Mutations in a nanobody directed at a bacterial SCP domain-containing protein

Target, SCP domain-containing protein: MLGLINQERTNQGLAPYSLQAPLQAAARLHSTDMACNDFLSHTGSDGSTVRDRIERQGYSWSWAGENIFATGDTSSNAPQRAFTWWMNSAPHRANLLSPNYTDIGLGYAYSADSSYGGYFTAVFARP

Starting nanobody: DVQLVESGGGLVQPGGSLRLSCAASESNFRIYLMAWYRQGPGEQRELVAVITSKEKTNYADSVKGRFTISRDNAKNMVYLLMSNLRPEDTAVYYCNRDEYAPWGQGTQVTVSS

A model of the two together, with the target as the first chain:
Amino acid sequence: MLGLINQERTNQGLAPYSLQAPLQAAARLHSTDMACNDFLSHTGSDGSTVRDRIERQGYSWSWAGENIFATGDTSSNAPQRAFTWWMNSAPHRANLLSPNYTDIGLGYAYSADSSYGGYFTAVFARP
Amino acid sequence: DVQLVESGGGLVQPGGSLRLSCAASESNFRIYLMAWYRQGPGEQRELVAVITSKEKTNYADSVKGRFTISRDNAKNMVYLLMSNLRPEDTAVYYCNRDEYAPWGQGTQVTVSS
Repeated sequence: MLGLINQERTNQGLAPYSLQAPLQAAARLHSTDMACNDFLSHTGSDGSTVRDRIERQGYSWSWAGENIFATGDTSSNAPQRAFTWWMNSAPHRANLLSPNYTDIGLGYAYSADSSYGGYFTAVFARP
Repeated sequence: DVQLVESGGGLVQPGGSLRLSCAASESNFRIYLMAWYRQGPGEQRELVAVITSKEKTNYADSVKGRFTISRDNAKNMVYLLMSNLRPEDTAVYYCNRDEYAPWGQGTQVTVSS
């Protein structure tokens, strides 16, 4: 996933995103929330925003955004599916190719009991 | 593609009750977290309550104990039961999946003596 995103940023003349552990933790927790509580939303089951979730992990932000995607595809092709879908959607592509964010975190969770099975979260931010 | 229609607002005296309704046109309504938001005059829109597809709920501190969110997945409906209303609850109330999805027209709640 990160390699696909940063290759496209480099192709567009943008600096690659830097992977940050607090954003990674926030993204993984949100994917887990969606999978385990069977929902698709940028709002957490506790009412949290992406901004709340990264603050809880110790990240101080000036800009923050999020992409989410769900799929029943559990193969190694699933990250490519998420990337392709986001690139074909203007608001999601804007987050992938933003000149304003510098940092990224990526999360994935699976639940057989959920409606989609697999849930991707990409968190974008700048201090 | 998604249409949200809020209803049930009105004028009520302090201490009164109202039940708001939200009708959604989306066929996969049951998989979405649904939420109520409100926006008072000149204020930013704020989250009031959330409910997951499995009916897990959470509330803003300002409404905890007074408001109850519920849903009927068979009818694609979300409800907000508001009790012990105060003048500061005066706002346009909106339902939505999250802050980024398209907004409906909302329903006005006015709490005034």

The site comprised the mostly looped target segment from Cys36 to Val50, together with a second loop carrying Asp113, Ser115 and Tyr116. The starting binder met it mainly through its three complementarity-determining regions (CDRs). Residues are numbered sequentially along each chain, without an antibody scheme. All structures and effects were computed, and none was measured by experiment. Each mutant carried two binder mutations and was compared with the parent, the best design up to that point.

With Ser53 to Asp and Arg97 to Gly, the binder was predicted to be a looser partner for the target. In the parent, Ser53 in CDR2 hydrogen-bonded to the backbone of target Asp38, and the backbone of Arg97 in CDR3 bonded to target Ser41. The mutant had no reliable pose. A carboxylate near Asp38 may have been repelled, and glycine may have loosened CDR3.

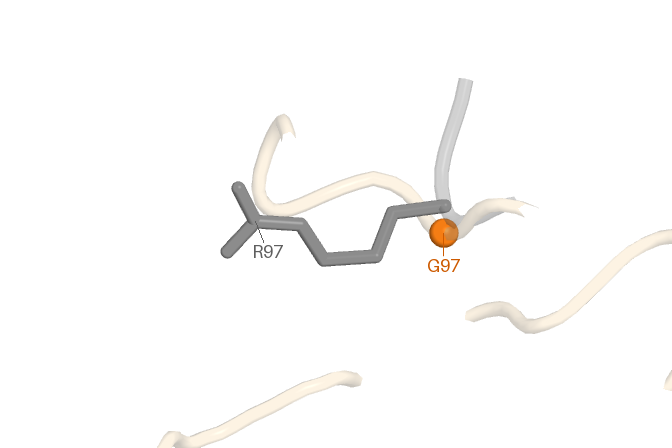
Arg97 to Gly overlaid on the parent's pose, with the old side chain gray, the new one orange and no target residue (blue in other close-ups) near enough to draw. Here and below, any dashes link polar atoms that lie close in one sampled model; only those that persist from model to model count as bonds in the text.

Modelled binding after Arg30 to Glu and Asp98 to Leu was worse than the parent's. Arg30 in CDR1 had no steady contact, whereas Asp98 in CDR3 lay against target His42 and hydrogen-bonded to its backbone. The mutant's placement was uncertain, but a leucine side chain cannot form that bond.

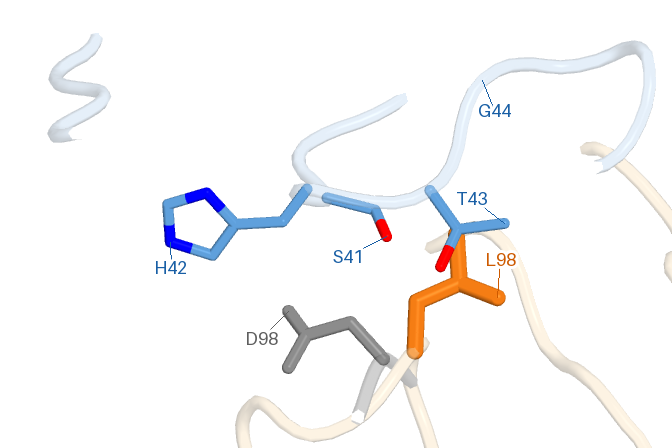
Asp98 to Leu overlaid on the parent's pose, with target Ser41, His42, Thr43 and Gly44.

For Val50 to Pro and Asn58 to Leu, the computed interface was likely worse. In CDR2, binder Val50 had grazed target Thr43, Gly44, Ser45 and Gly47, and Asn58 had rested on target Asp46. No dependable pose emerged. Proline may have distorted the binder's strand, and leucine offers no polar group to an acidic neighbour.

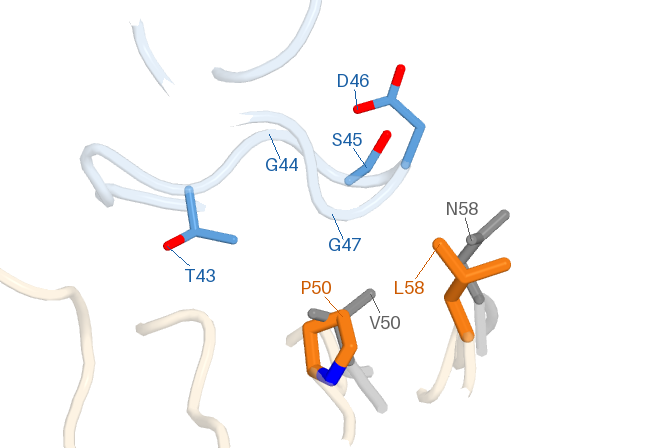
Val50 to Pro and Asn58 to Leu, with target Thr43 through Gly47.

The mutant with Arg30 to Ser and Asp98 to Glu was classed as lowering predicted affinity, and its orientation was unresolved. Glutamate retained the charge at position 98 but added a carbon, so the bond to target His42 may depend on aspartate's shorter reach. However, both mutants at this position had also lost Arg30.

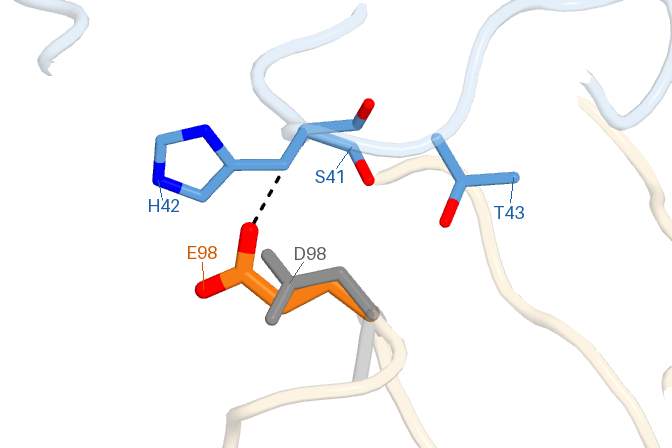
Asp98 to Glu, with target Ser41, His42 and Thr43.

Introducing Arg97 to Asn and Glu99 to Phe was expected to loosen the complex. Phenylalanine could not replace the salt bridge from Glu99 in CDR3 to target Arg51, while asparagine could in principle keep the backbone bond to target Ser41. Without a credible pose, the cause remained open.

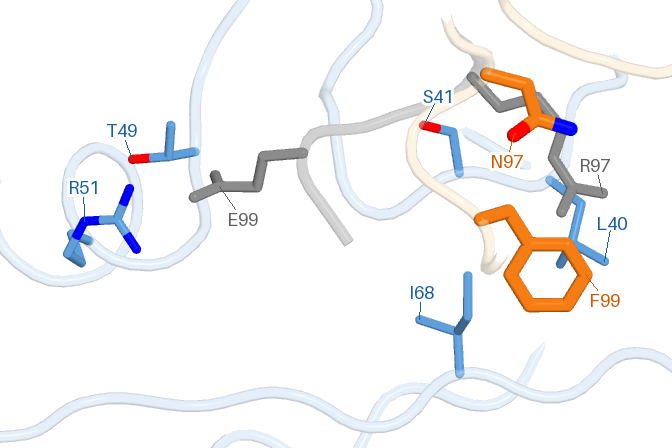
Arg97 to Asn and Glu99 to Phe overlaid on the parent's pose, with target Leu40, Ser41, Thr49, Arg51 and Ile68.

After Arg30 to Asn and Thr52 to Asp, predicted binding fell below the parent's. Thr52 in CDR2 had been seated against target Phe39 and Ser45. The mutant could not be placed reliably, possibly because burying a charge beside an aromatic ring is costly.

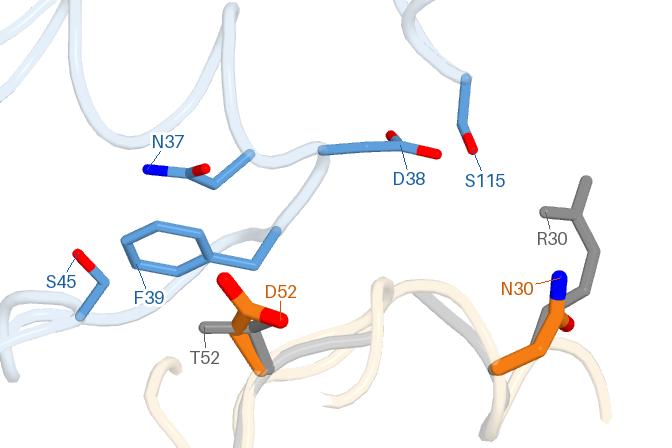
Arg30 to Asn and Thr52 to Asp overlaid on the parent's pose, with target Asn37, Asp38, Phe39, Ser45 and Ser115.

Ser53 to Arg and Glu99 to Asp gave a modelled interface that was likely poorer, with no settled arrangement. Aspartate may have fallen short of target Arg51. Both charges had now appeared at position 53 in weaker mutants, suggesting that space beside target Asp38 mattered more than charge.

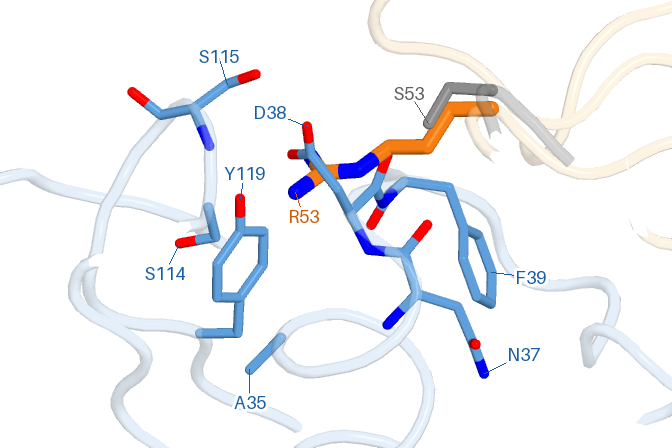
Ser53 to Arg overlaid on the parent's pose, with target residues including Asn37, Asp38, Phe39 and Ser115.

The mutant with Ser53 to Gly and Glu99 to Tyr was classed as enhancing predicted affinity and became the parent. Gly53 formed a backbone-to-backbone hydrogen bond with target Asp38 in place of serine's bond. Thr52 gained packing and a hydrogen bond to the backbone of target Asn37, and binder Ile31 reached target Ser115. Tyr99 gave up the salt bridge and only brushed target Thr43. Removing the serine side chain plausibly let CDR2 approach more closely, although neither mutation was tested alone.

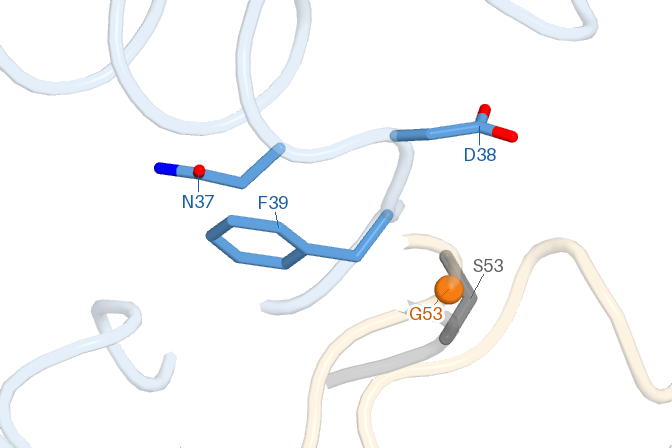
Ser53 to Gly, with target Asn37, Asp38 and Phe39.

With Arg30 to Ile and Gly53 to Val, the binder was predicted to be a far looser partner. Arg30 had only skimmed target Asp38, whereas Gly53 was bonded to its backbone. No convincing pose was found, consistent with a branched side chain obstructing that close approach.

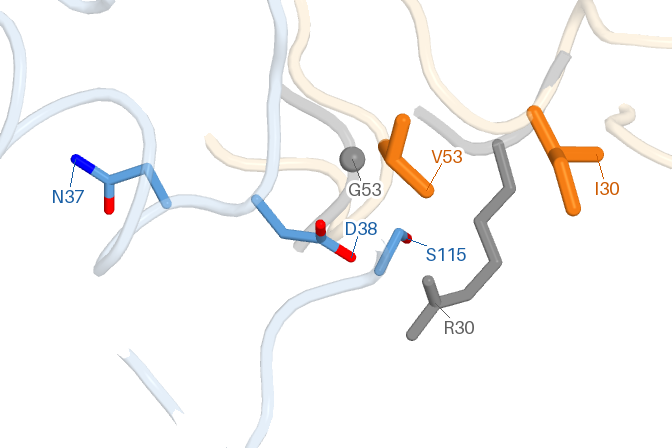
Arg30 to Ile and Gly53 to Val, with target Asn37, Asp38 and Ser115.

Computed binding after Leu33 to Met and Lys54 to His was far worse, and the geometry was uncertain. Leu33 in CDR1 had nestled against target Phe39 and Thr43. Lys54 in CDR2 had hydrogen-bonded to the backbones of target Cys36 and Asn37, touched Asp38 and formed a salt bridge with Asp113. Histidine, shorter and mostly neutral, would probably lose that bridge.

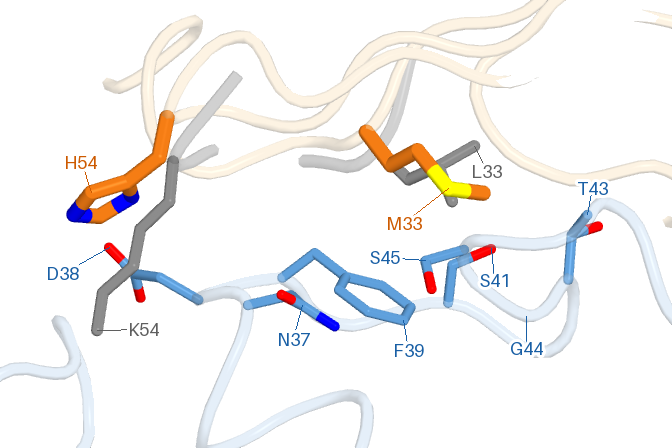
Leu33 to Met and Lys54 to His, with target residues including Asn37, Asp38, Phe39 and Thr43.

For Tyr32 to Leu and Tyr100 to Phe, the predicted interface was likely worse than the parent's. Tyr32 in CDR1 had made only glancing contact with target Phe39 and Leu40, and Tyr100 in CDR3 had leaned on target His42. The mutant lacked a trustworthy pose, and these contacts did not explain the loss, since phenylalanine retained the ring.

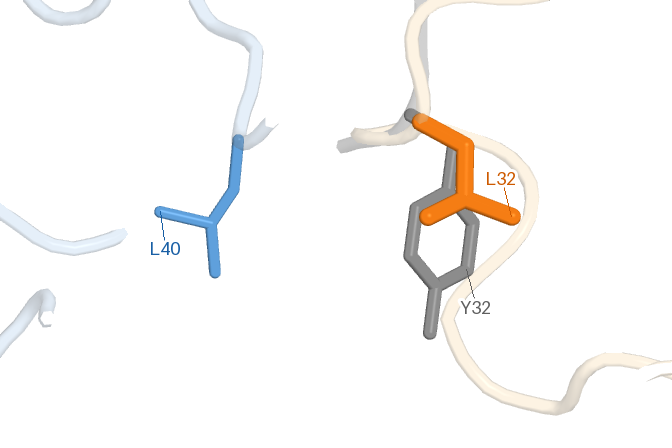
Tyr32 to Leu, with target Leu40.

The mutant with Leu33 to Lys and Tyr100 to Gln was classed as greatly lowering expected affinity. Its position on the target was unresolved. Lysine brought a charge to the site facing target Phe39, and glutamine removed the ring beside target His42; either could have undermined packing.

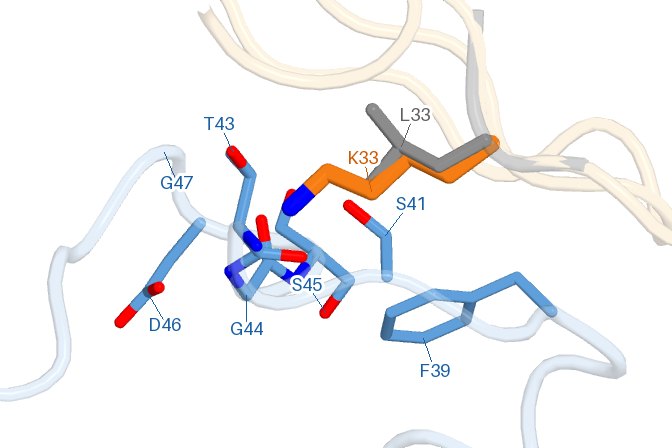
Leu33 to Lys overlaid on the parent's pose, with target residues including Phe39, Ser41 and Thr43.

Introducing Leu33 to Gln and Val50 to His was predicted to weaken the partnership, and no firm pose resulted. Glutamine made the contact with target Phe39 polar, while histidine added bulk where binder Val50 had lightly touched target Ser45 and Gly47. Methionine, lysine and glutamine had each appeared in weaker mutants, hinting that leucine's branched shape suited position 33.

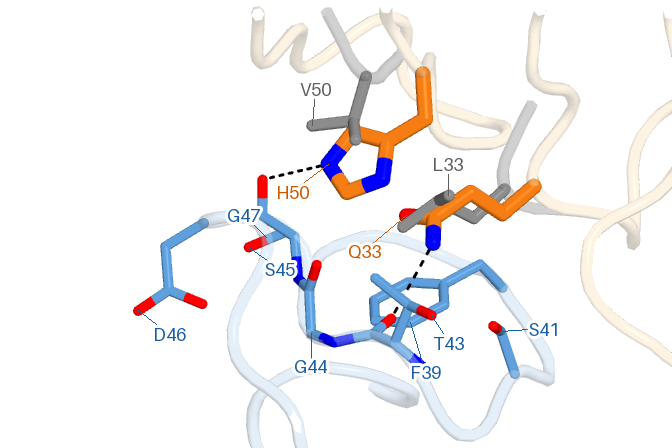
Leu33 to Gln and Val50 to His, with target residues including Phe39, Thr43, Ser45 and Gly47.

After Ile31 to Val and Gly53 to Ala, modelled binding was far below the parent's, with no clear docking arrangement. Ile31 in CDR1 had shared a backbone hydrogen bond with target Leu40 and touched Ser115 and Tyr116. Valine shortened that side chain, and even alanine's methyl group may have crowded the backbone of target Asp38.

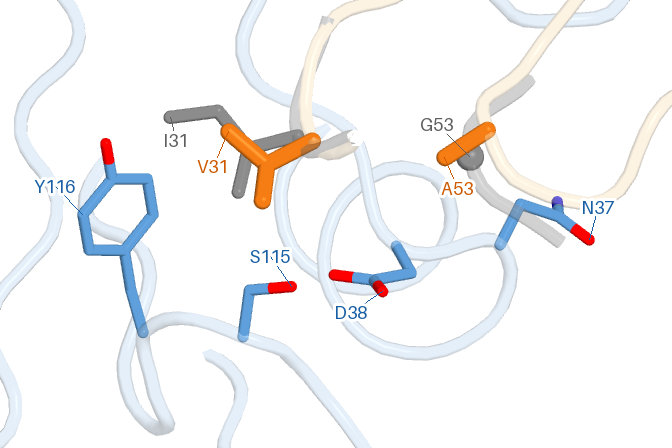
Ile31 to Val and Gly53 to Ala, with target Asn37, Asp38, Ser115 and Tyr116.

Tyr32 to Leu and Asn58 to Thr gave a computed interface that was likely far better, and this mutant became the parent. Leu32 packed against target Phe39, which tyrosine had only grazed. Thr58 kept the contact with target Asp46 and added a hydrogen bond to the backbone of Ser45. Binder Val50 settled onto target Ser45, and Gly53 gained a backbone bond with target Asn37. Lys54 exchanged its bond to the backbone of target Cys36 for one to Asp113, while Ile31 lost its packing on target Ser115 and Tyr116. Leu32 had earlier appeared in a weaker mutant, so either Thr58 drove this gain or Phe100 had masked a benefit.

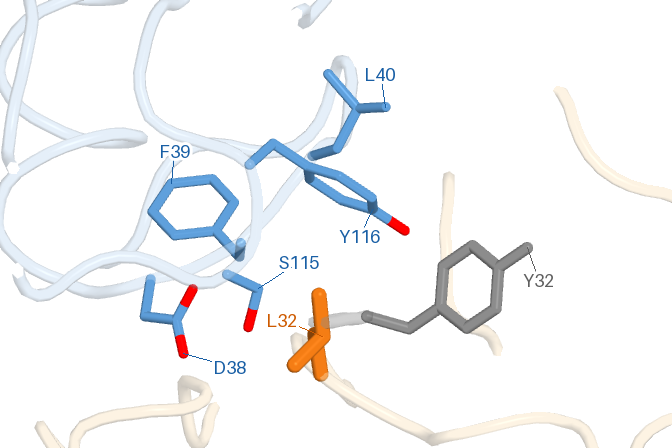
Tyr32 to Leu, with target Asp38, Phe39, Leu40, Ser115 and Tyr116.

The mutant with Leu32 to His and Tyr100 to Asn was classed as sharply lowering predicted affinity and could not be positioned with confidence. Histidine placed a polar ring against target Phe39, and asparagine offered less surface to target His42, so both packing contacts may have suffered.

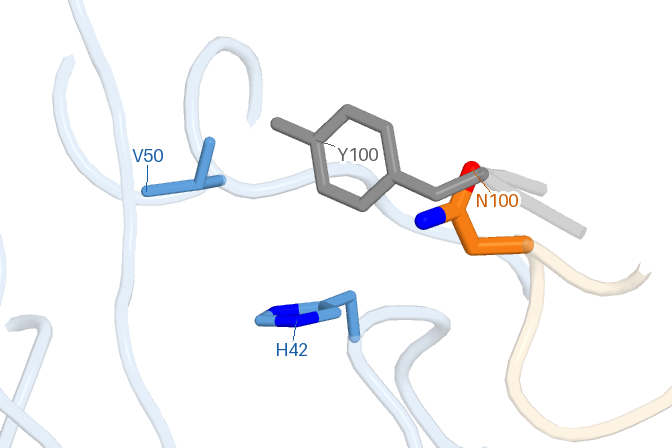
Tyr100 to Asn overlaid on the parent's pose, with target His42 and Val50.

With Asp98 to Gly and Tyr100 to Arg, the binder was expected to hold the target far more loosely. Both original residues had contacted target His42. The pose was undetermined, but glycine removed the hydrogen-bonding side chain and arginine replaced the ring with a flexible, charged chain.

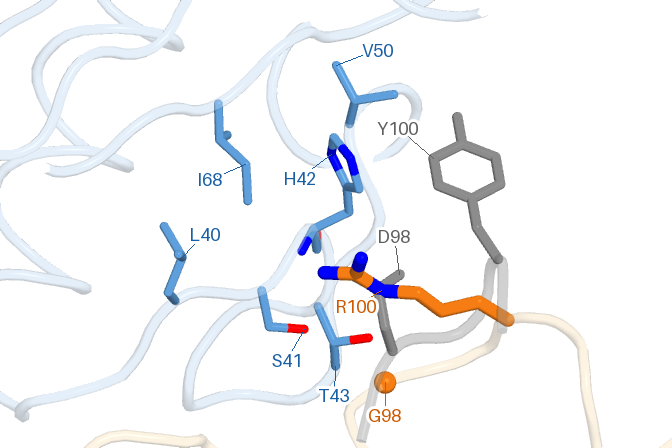
Asp98 to Gly and Tyr100 to Arg overlaid on the parent's pose, with target residues including Ser41, His42, Thr43 and Val50.

Predicted binding after Thr52 to Gln and Lys54 to Arg was far worse, and no reliable pose was obtained. Thr52 had fitted among target Asn37, Phe39 and Ser45, and Lys54 had engaged target Asn37, Asp38 and Asp113. Arginine preserved the charge, so the larger size of either replacement was a plausible cause.

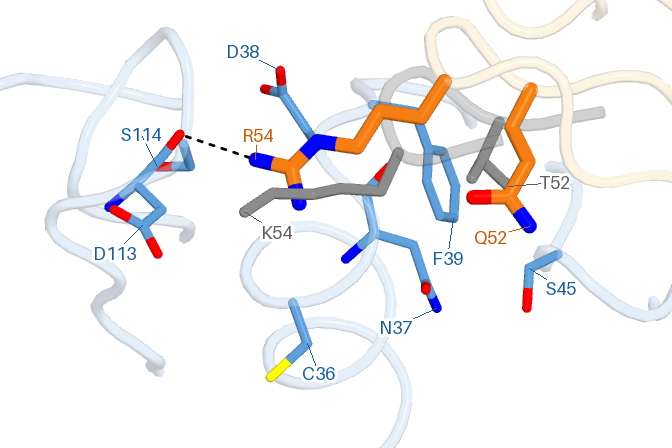
Thr52 to Gln and Lys54 to Arg, with target residues including Asn37, Asp38, Phe39, Ser45 and Asp113.

The best design combined Tyr32 to Leu, Ser53 to Gly, Asn58 to Thr and Glu99 to Tyr. Its predicted binding was far better than that of the starting nanobody, and its interface was modelled with confidence. In that model, binder Arg30 formed a salt bridge with target Asp38 and a hydrogen bond to Ser115, and binder Lys56 touched target Asn37 and bonded to Ser45. Tyr99 lay against target His42, Thr43 and Thr49 and hydrogen-bonded to target Thr43 and Val50.

Best design: DVQLVESGGGLVQPGGSLRLSCAASESNFRILLMAWYRQGPGEQRELVAVITGKEKTTYADSVKGRFTISRDNAKNMVYLLMSNLRPEDTAVYYCNRDYYAPWGQGTQVTVSS

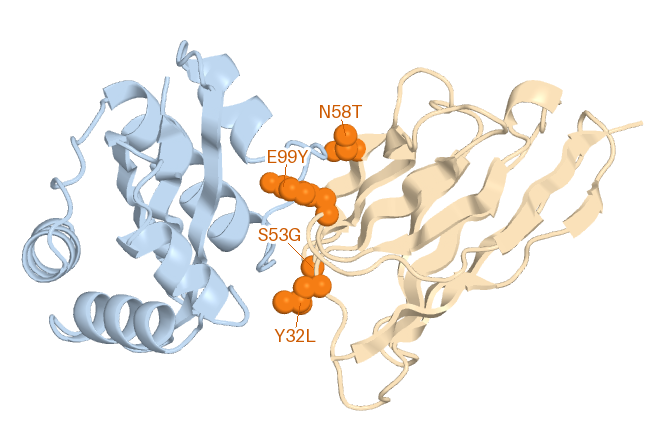
The whole final complex, with the target pale blue, the binder pale orange and the side chains that differ from the start as orange spheres.

The predictions favored a binder that closely followed the exposed backbone of the target loop, although paired mutations left each preference an inference. CDR2 carried much of the interface, with glycine at 53 against target Asn37 and Asp38, compact threonines at 52 and 58 around target Ser45, a small nonpolar residue at 50, and lysine at 54 reaching target Asp113. In CDR1, leucines at 32 and 33 covered target Phe39, and arginine at 30 complemented target Asp38. In CDR3, the backbone of Arg97 met target Ser41, while a short carboxylate at 98 and tyrosines at 99 and 100 surrounded target His42. The predictions disfavored any side chain at 53, larger residues at 52 and 54, polar or charged groups facing Phe39, and replacement of Asp98 or Tyr100, even by close chemical relatives.